# Editing a minibinder against a four-helix bundle copper-binding protein

The target is a four-helix bundle copper-binding protein from Bacteroidota.

Target sequence: MKSEKTNKLEHELVKCMTACETCATLCLQEDDVKKMARCIMVLRDCSDICMLTAKFVGRSSEHAKHVMKECIEICRICAEETGKFETDHCQHCSAICKECVEACETWMQTK

Starting binder sequence: YREEIIEMKEEFEEDLDENIDMNYEILEEFSDDDEIADMPEEMIESLYRKKSFMQRFFYRRLRNA

Backbone model:
């Protein structure tokens, strides 16, 4: 049976994954979509790494720490990139990515 | 614990369904612009793959709860 911290982490990872997908989708609806291209690519990477990390944490993989290190780095980059834009969806996603980084870092400290 | 997993599953499915619907709306607006037209379709396919994966993930968690 998994710990309460592991379950909370998996919740944060799924929340971040869907928030990044939602934000990328909304960026496609902006008038100047081409200016958002890098942000969209970063959001897709963040969504994918969060999903992969959730898989590794969910199966208690011995490699979960390695994947988590990459997830933290990519989520930080995502929070920074989305934070550059004043739209509500970018600001909202940036905050969620920061919360996800905190949850990942907390999990790493207990392992 | 079981209730938390059910809530996570429901939130995830609602968010993904909304994203899929929005991407179909975007795809209709990207008529003949080839540089941009593939992004919504590719995102739609990615969303379905993620939905399928997470549905199996939540199912396994609920069976083991």
């Amino acid at each position: 049976m998994k710990s309460e911290k592991t379950n909370k982490l998996e919740h944060e990872l799924v929340k971040c994954m869907t928030a990044c997908e939602t934000c990328a989708t909304l960026c496609l609806q902006e008038d100047d979509v081409k200016k958002m291209a890098r942000c969209i690519m970063v959001l897709r990477d963040c969504s994918d790494i969060c999903m992969l990390t959730a898989k590794f944490v969910g199966r208690s993989s011995e490699h979960a720490k390695h994947v988590m290190k990459e997830c933290i780095e990519i989520c930080r980059i995502c929070a920074e990139e989305t934070g550059k834009f004043e739209t509500d969806h970018c600001q909202h996603c940036s905050a969620i990515c920061k919360e996800c980084v905190e949850a990942c870092e907390t999990w790493m400290q207990t392992k | 614990y079981r209730e938390e997993i059910i809530e996570m599953k429901e939130e995830f499915e609602e968010d993904l369904d909304e994203n899929i619907d929005m991407n179909y709306e975007i795809l209709e607006e990207f008529s003949d612009d080839d540089e941009i037209a593939d992004m919504p379709e590719e995102m739609i396919e990615s969303l379905y793959r993620k939905k399928s994966f997470m549905q199996r993930f939540f199912y396994r968690r609920l069976r083991n709860a």

All structures and binding effects here are computed predictions, not experimental measurements.

Variant 1. Y1E/N23D/F53Y/F57D edits the starting binder, which serves as the running best. Y1 has no stable partner, N23 hydrogen-bonds to target T25, F53 rests on target M51 and K55, and F57 lies against target E10. The set appears severely detrimental to predicted binding and is dropped. No reliable bound arrangement emerges. An aspartate near target E10 may be repelled, though any of the edits could contribute.

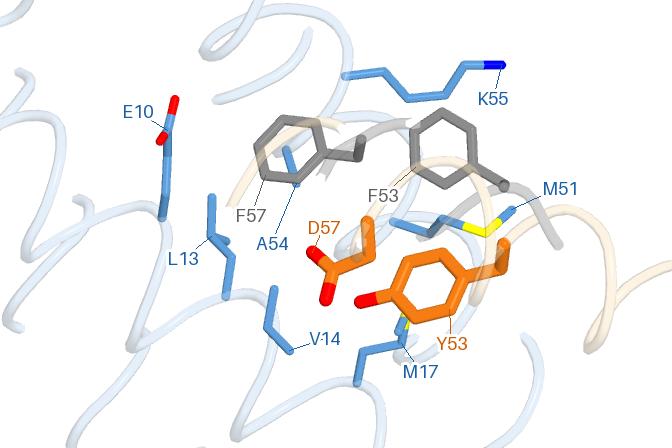
F53Y and F57D, overlaid on the earlier pose near target E10, V14, M51 and K55, with old side chains gray, new ones orange and target residues blue. In every panel, a dashed line is a polar contact in that particular model; some don't hold up in repeat predictions, and the text doesn't count them.

Variant 2. F30R/M43T replaces F30, which grazes target L28, and M43, which sits against target A24. With these edits introduced, predicted affinity falls steeply, and the starting design stays. The binder's position becomes uncertain, perhaps because both edits bring polar groups to a nonpolar patch.

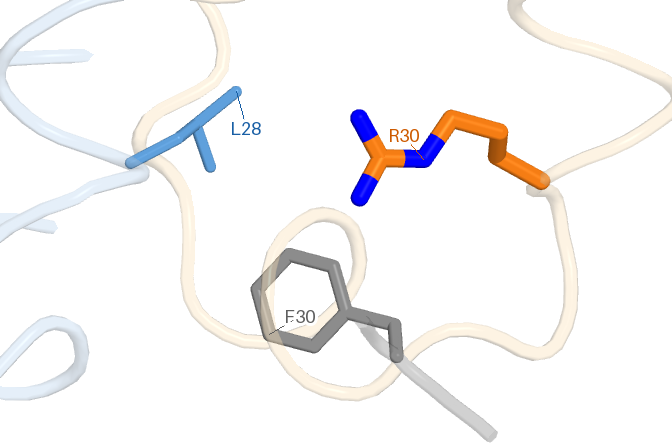
F30R, overlaid on the earlier pose beside target L28.

Variant 3. N19L/I26N changes the binder's first helix, where N19 brushes target E21, T22 and T25, and I26 leans on target Q29. The modelled interface is plausibly as stable as before, so the pair is not adopted. L19 settles against the residues that asparagine only brushed, while N26 hydrogen-bonds to target Q29 and the backbone of target T25. The contacts do not explain the lack of gain.

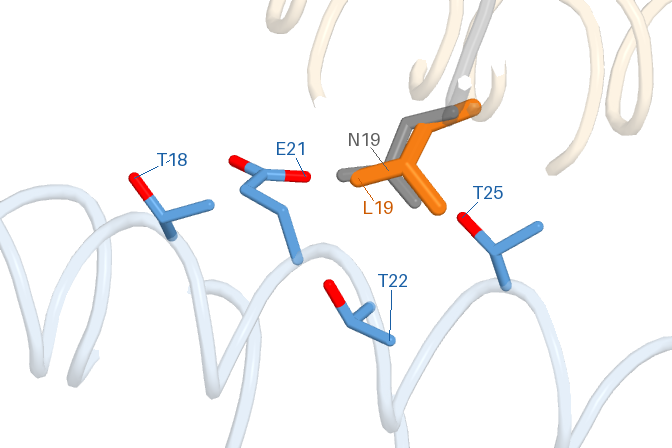
N19L with target T18, E21, T22 and T25.

Variant 4. F53Y/R61H changes the second helix, where F53 covers target M51 and K55 and R61 forms a salt bridge with target E10. The binder's predicted hold is far weaker, and both edits are discarded. It finds no dependable placement. The added hydroxyl may be costly to bury, which would also fit variant 1, but F53Y is not isolated in either.

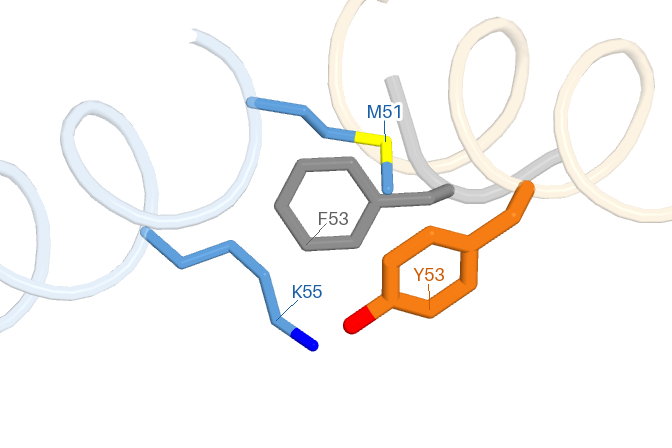
F53Y, overlaid on the earlier pose beside target M51 and K55.

Variant 5. M22I/I26F alters M22, which lies across target T25 and L26, and I26, which meets target Q29. This variant is one to drop, predicted to bind far worse. Its bound geometry is unresolved. Branched isoleucine may fit poorly where flexible methionine lay, or the phenyl ring may crowd its neighbours.

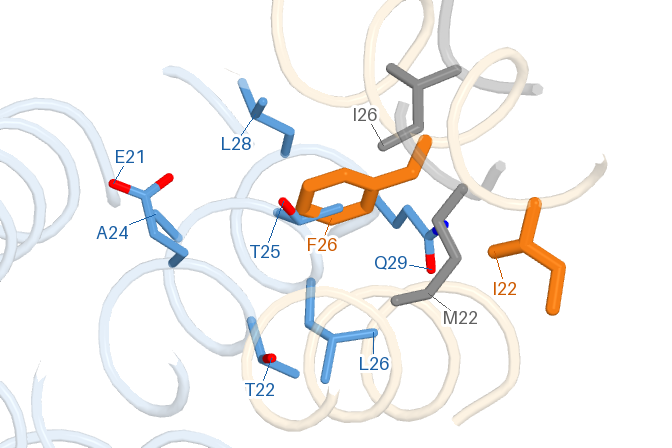
M22I and I26F, overlaid on the earlier pose near target T25, L26, L28 and Q29.

Variant 6. F12W/N19Q enlarges F12, which rests on target V14 and T18, and N19, which skims target E21, T22 and T25. The computed effect on binding, judged against the running best, is a large reduction, and neither edit stays. W12 touches target V14 and K15 but leaves T18, Q19 meets target T22 and T25, and binder M54 loses target M17. The bulky indole may disturb the packing around it.

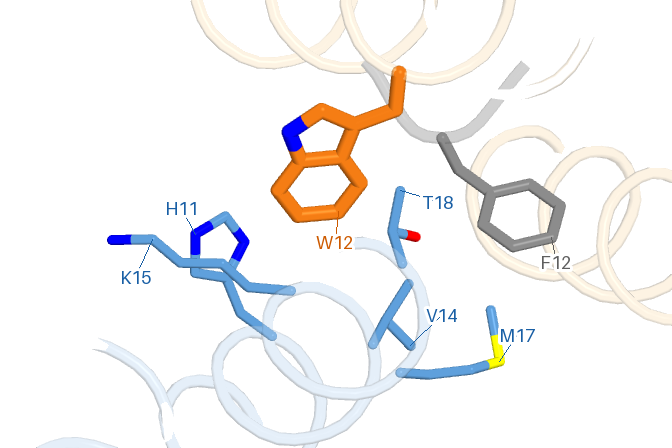
F12W with target V14, K15, M17 and T18.

Variant 7. L47K/F53E/M54N/R61L reworks the second helix. L47 touches target E21, F53 covers target M51 and K55, M54 meets target V14 and M17, and R61 pairs with target E10. The combination appears highly detrimental to predicted binding and is set aside. No convincing complex forms, probably because much of a hydrophobic face has become polar or charged.

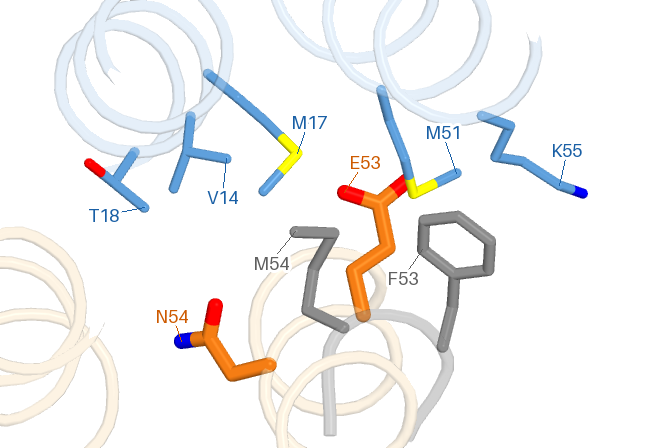
M54N and F53E, overlaid on the earlier pose near target V14, M17, M51 and K55.

Variant 8. F12Y/F30Y/M43L/R61Q spans both helices. F12 rests on target V14 and T18, F30 grazes target L28, M43 meets target A24, and R61 pairs with target E10. With these edits introduced, predicted affinity rises, and this becomes the running best. Y12 adds target K15 to its contacts, Y30 still grazes target L28, and Q61 trades the salt bridge for a hydrogen bond to target H11. L43 reaches target A24, L28 and R44, and binder P40 also meets target L28. Fuller packing there may help, though no single edit can take the credit.

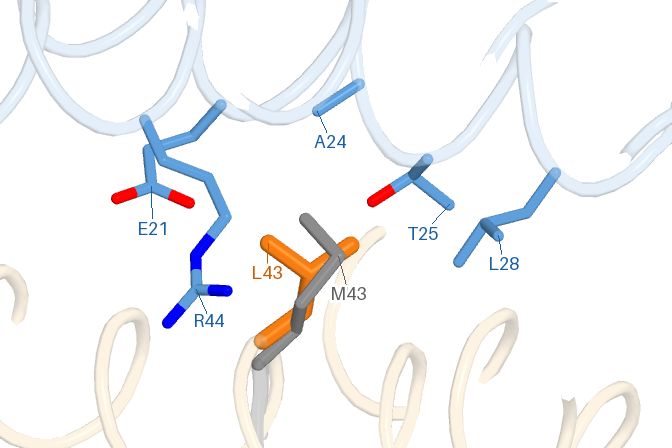
M43L with target A24, L28 and R44.

Variant 9. F57L replaces a ring that now lies against target E10 and V14. The modelled interface after this edit is plausibly far less stable, so F57 stays. The binder can no longer be placed reliably. Since leucine is also hydrophobic, the site seems to need the ring's size or flat shape.

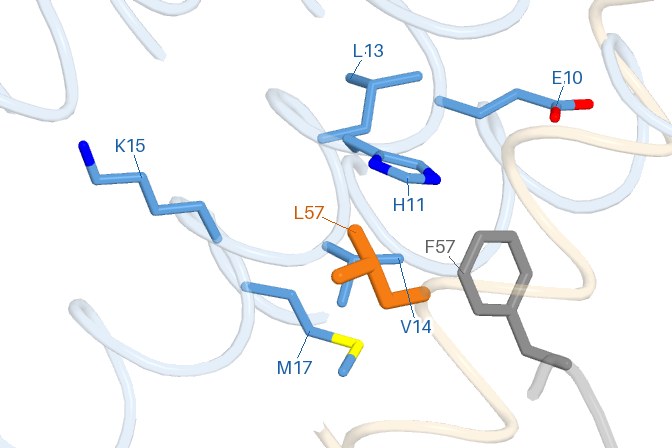
F57L, overlaid on the earlier pose near target E10, H11 and V14.

Variant 10. N19L comes alone, replacing an asparagine that now hydrogen-bonds to target T22, T25 and the backbone of E21. The binder's predicted hold is stronger, and the edit joins the running best. L19 nestles against those same residues. Threonine methyl groups and the glutamate stem offer nonpolar surface, which leucine may cover without the cost of stripping water from an amide.

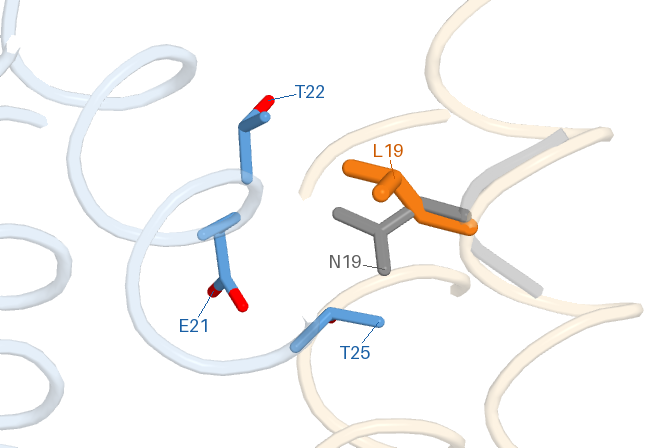
N19L with target E21, T22 and T25.

Variant 11. I26N replaces an isoleucine lying against target L28 and Q29. The prediction is no real gain and no real loss, so I26 remains. N26 keeps contact with target L28 and hydrogen-bonds to target Q29 and the backbone of T25. These bonds may merely repay those given up with water.

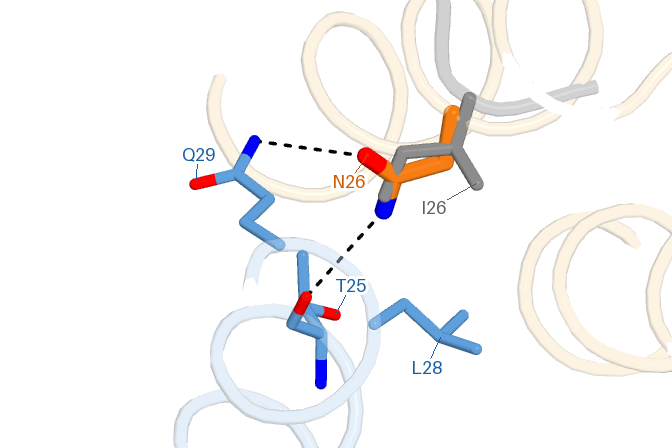
I26N with target T25, L28 and Q29.

Variant 12. I26H changes the same isoleucine beside target L28 and Q29. The computed effect on binding is about neutral, and the running best stands. H26 keeps both partners, while binder D33 gains a salt bridge to target K34 and binder K50 loses its packing against target E21. Position 26 seems tolerant of moderately sized polar side chains.

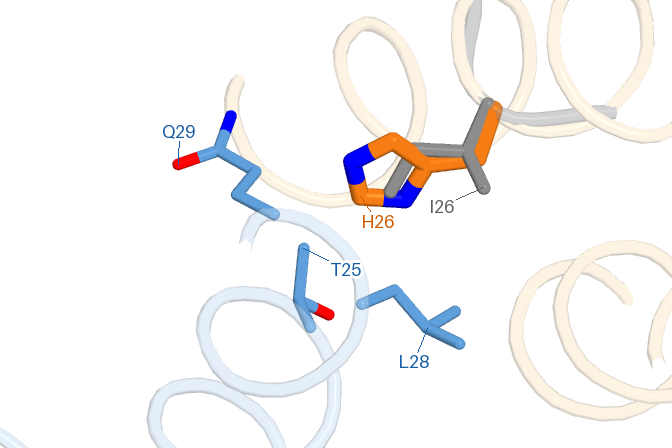
I26H with target T25, L28 and Q29.

Variant 13. Y12W/E42D/S46K/F57S edits both aromatic and polar contacts. Y12 covers target V14, K15 and T18, E42 pairs with target R44, S46 hydrogen-bonds to target E21, and F57 rests on target E10, H11 and V14. The set appears strongly detrimental to predicted binding and is rejected. D42 keeps the salt bridge and K46 forms one with target D48, but W12 retains only target V14 and S57 scarcely reaches target E10. Lost aromatic packing is the likely cause, consistent with variants 6 and 9.

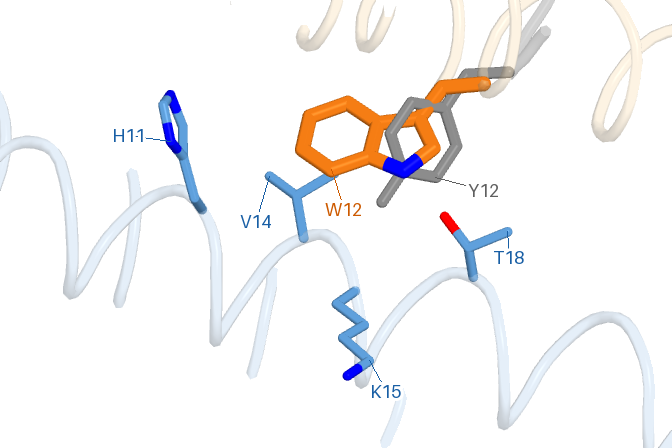
Y12W with target H11, V14, K15 and T18.

Variant 14. L19E/M54W replaces L19, against target E21, T22 and T25, and M54, against target V14 and M17. With the pair introduced, expected affinity falls sharply, and neither edit is kept. There is no trustworthy bound structure. E19 may repel target E21, and tryptophan may be too large for methionine's space.

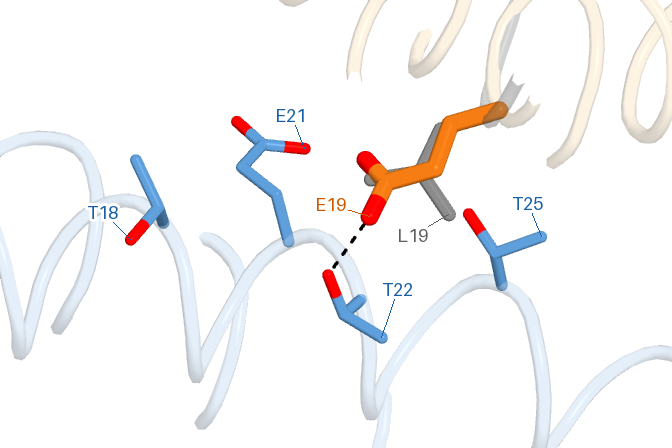
L19E, overlaid on the earlier pose near target E21, T22 and T25.

Variant 15. K50Y replaces a lysine that forms salt bridges with target E21 and D48, hydrogen-bonds to target S47, and runs along target M17 and M51. The modelled interface is plausibly less stable, so K50 stays. Y50 preserves most of the packing and hydrogen-bonds to target E21, S47 and D48. A neutral side chain probably cannot match a positive charge between two carboxylates.

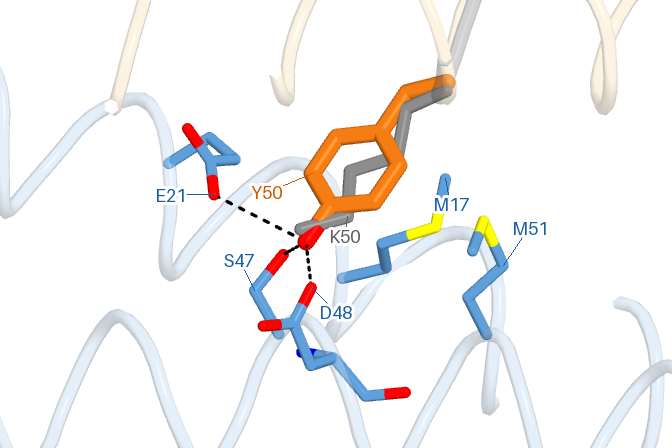
K50Y with target M17, E21, S47, D48 and M51.

Variant 16. E29K/R56A changes E29, which has no lasting target contact, and R56, which sits near target K55. The binder's predicted hold is stronger, and both edits enter the running best. Neither new residue touches the target consistently, though binder D33 gains a salt bridge to target K34. Relief of repulsion between binder R56 and target K55 is a reasonable explanation, but E29K may also contribute.

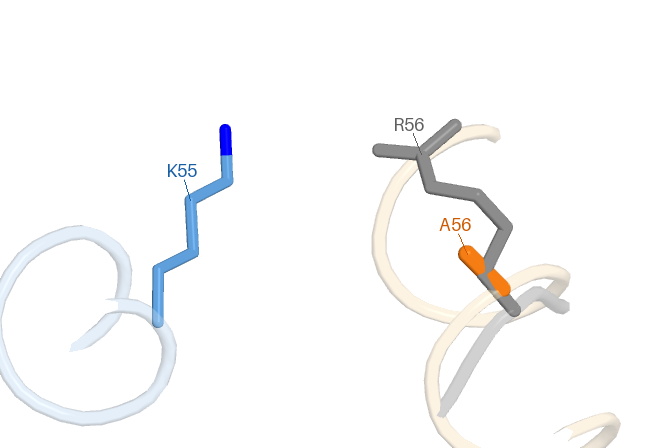
R56A with target K55.

Variant 17. N23Y replaces the asparagine that hydrogen-bonds to target T25. This variant is one to drop, expected to bind far worse. No well-defined complex results. The large ring probably cannot fit where the small amide makes its bond.

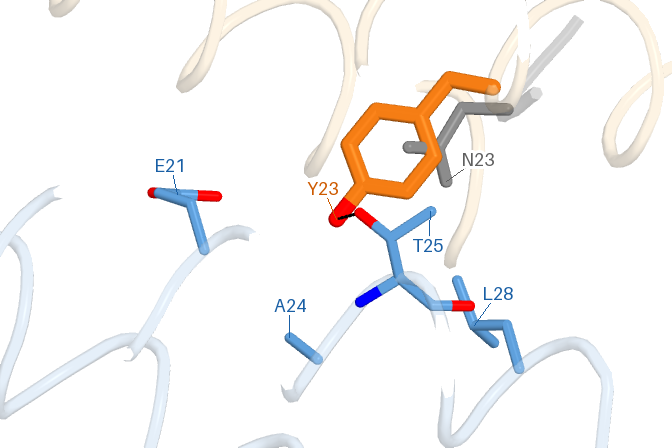
N23Y, overlaid on the earlier pose near target E21, A24, T25 and L28.

The overall best is variant 16, which carries F12Y/N19L/E29K/F30Y/M43L/R56A/R61Q. It has a confidently modelled interface and is predicted to bind far better than the starting design.

Final binder sequence: YREEIIEMKEEYEEDLDELIDMNYEILEKYSDDDEIADMPEELIESLYRKKSFMQAFFYRQLRNA

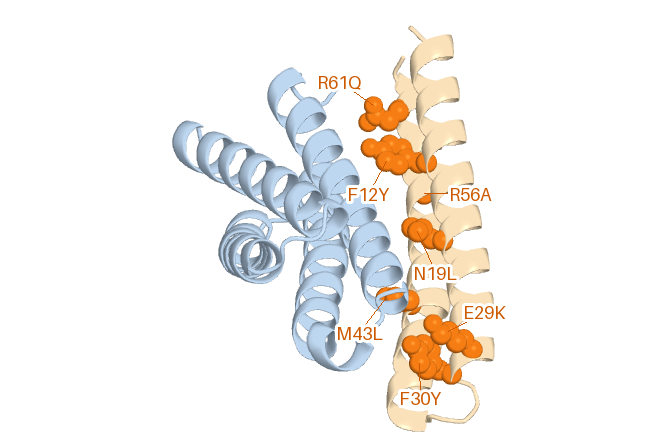
The whole final complex, with the target pale blue, the binder pale orange and side chains that differ from the start as orange spheres.

Against this target, the predictions favor a broad hydrophobic face spread over both binder helices. Binder Y12, F53, M54 and F57 gather around target V14, with the clearest evidence for a ring at position 57. Leucine suits binder position 19, over target E21, T22 and T25, while binder M39, P40 and L43 cover target L28.

They also favor matched polar groups: a positive side chain at binder position 50 between target E21 and D48, and a small amide at position 23 facing target T25. Binder E42 and D33 pair with target R44 and K34, although their individual worth is untested. A small neutral residue at binder position 56 may avoid repulsion from target K55, and position 26 accepts isoleucine, asparagine or histidine.

The predictions argue against shrinking binder F57, putting a bulky ring at position 23, or trading the charge of K50 for tyrosine. Less certainly, because the edits came in groups, they disfavor tryptophan at binder positions 12 and 54, added polarity at 53 and 54, and acidic side chains facing target E10 or E21.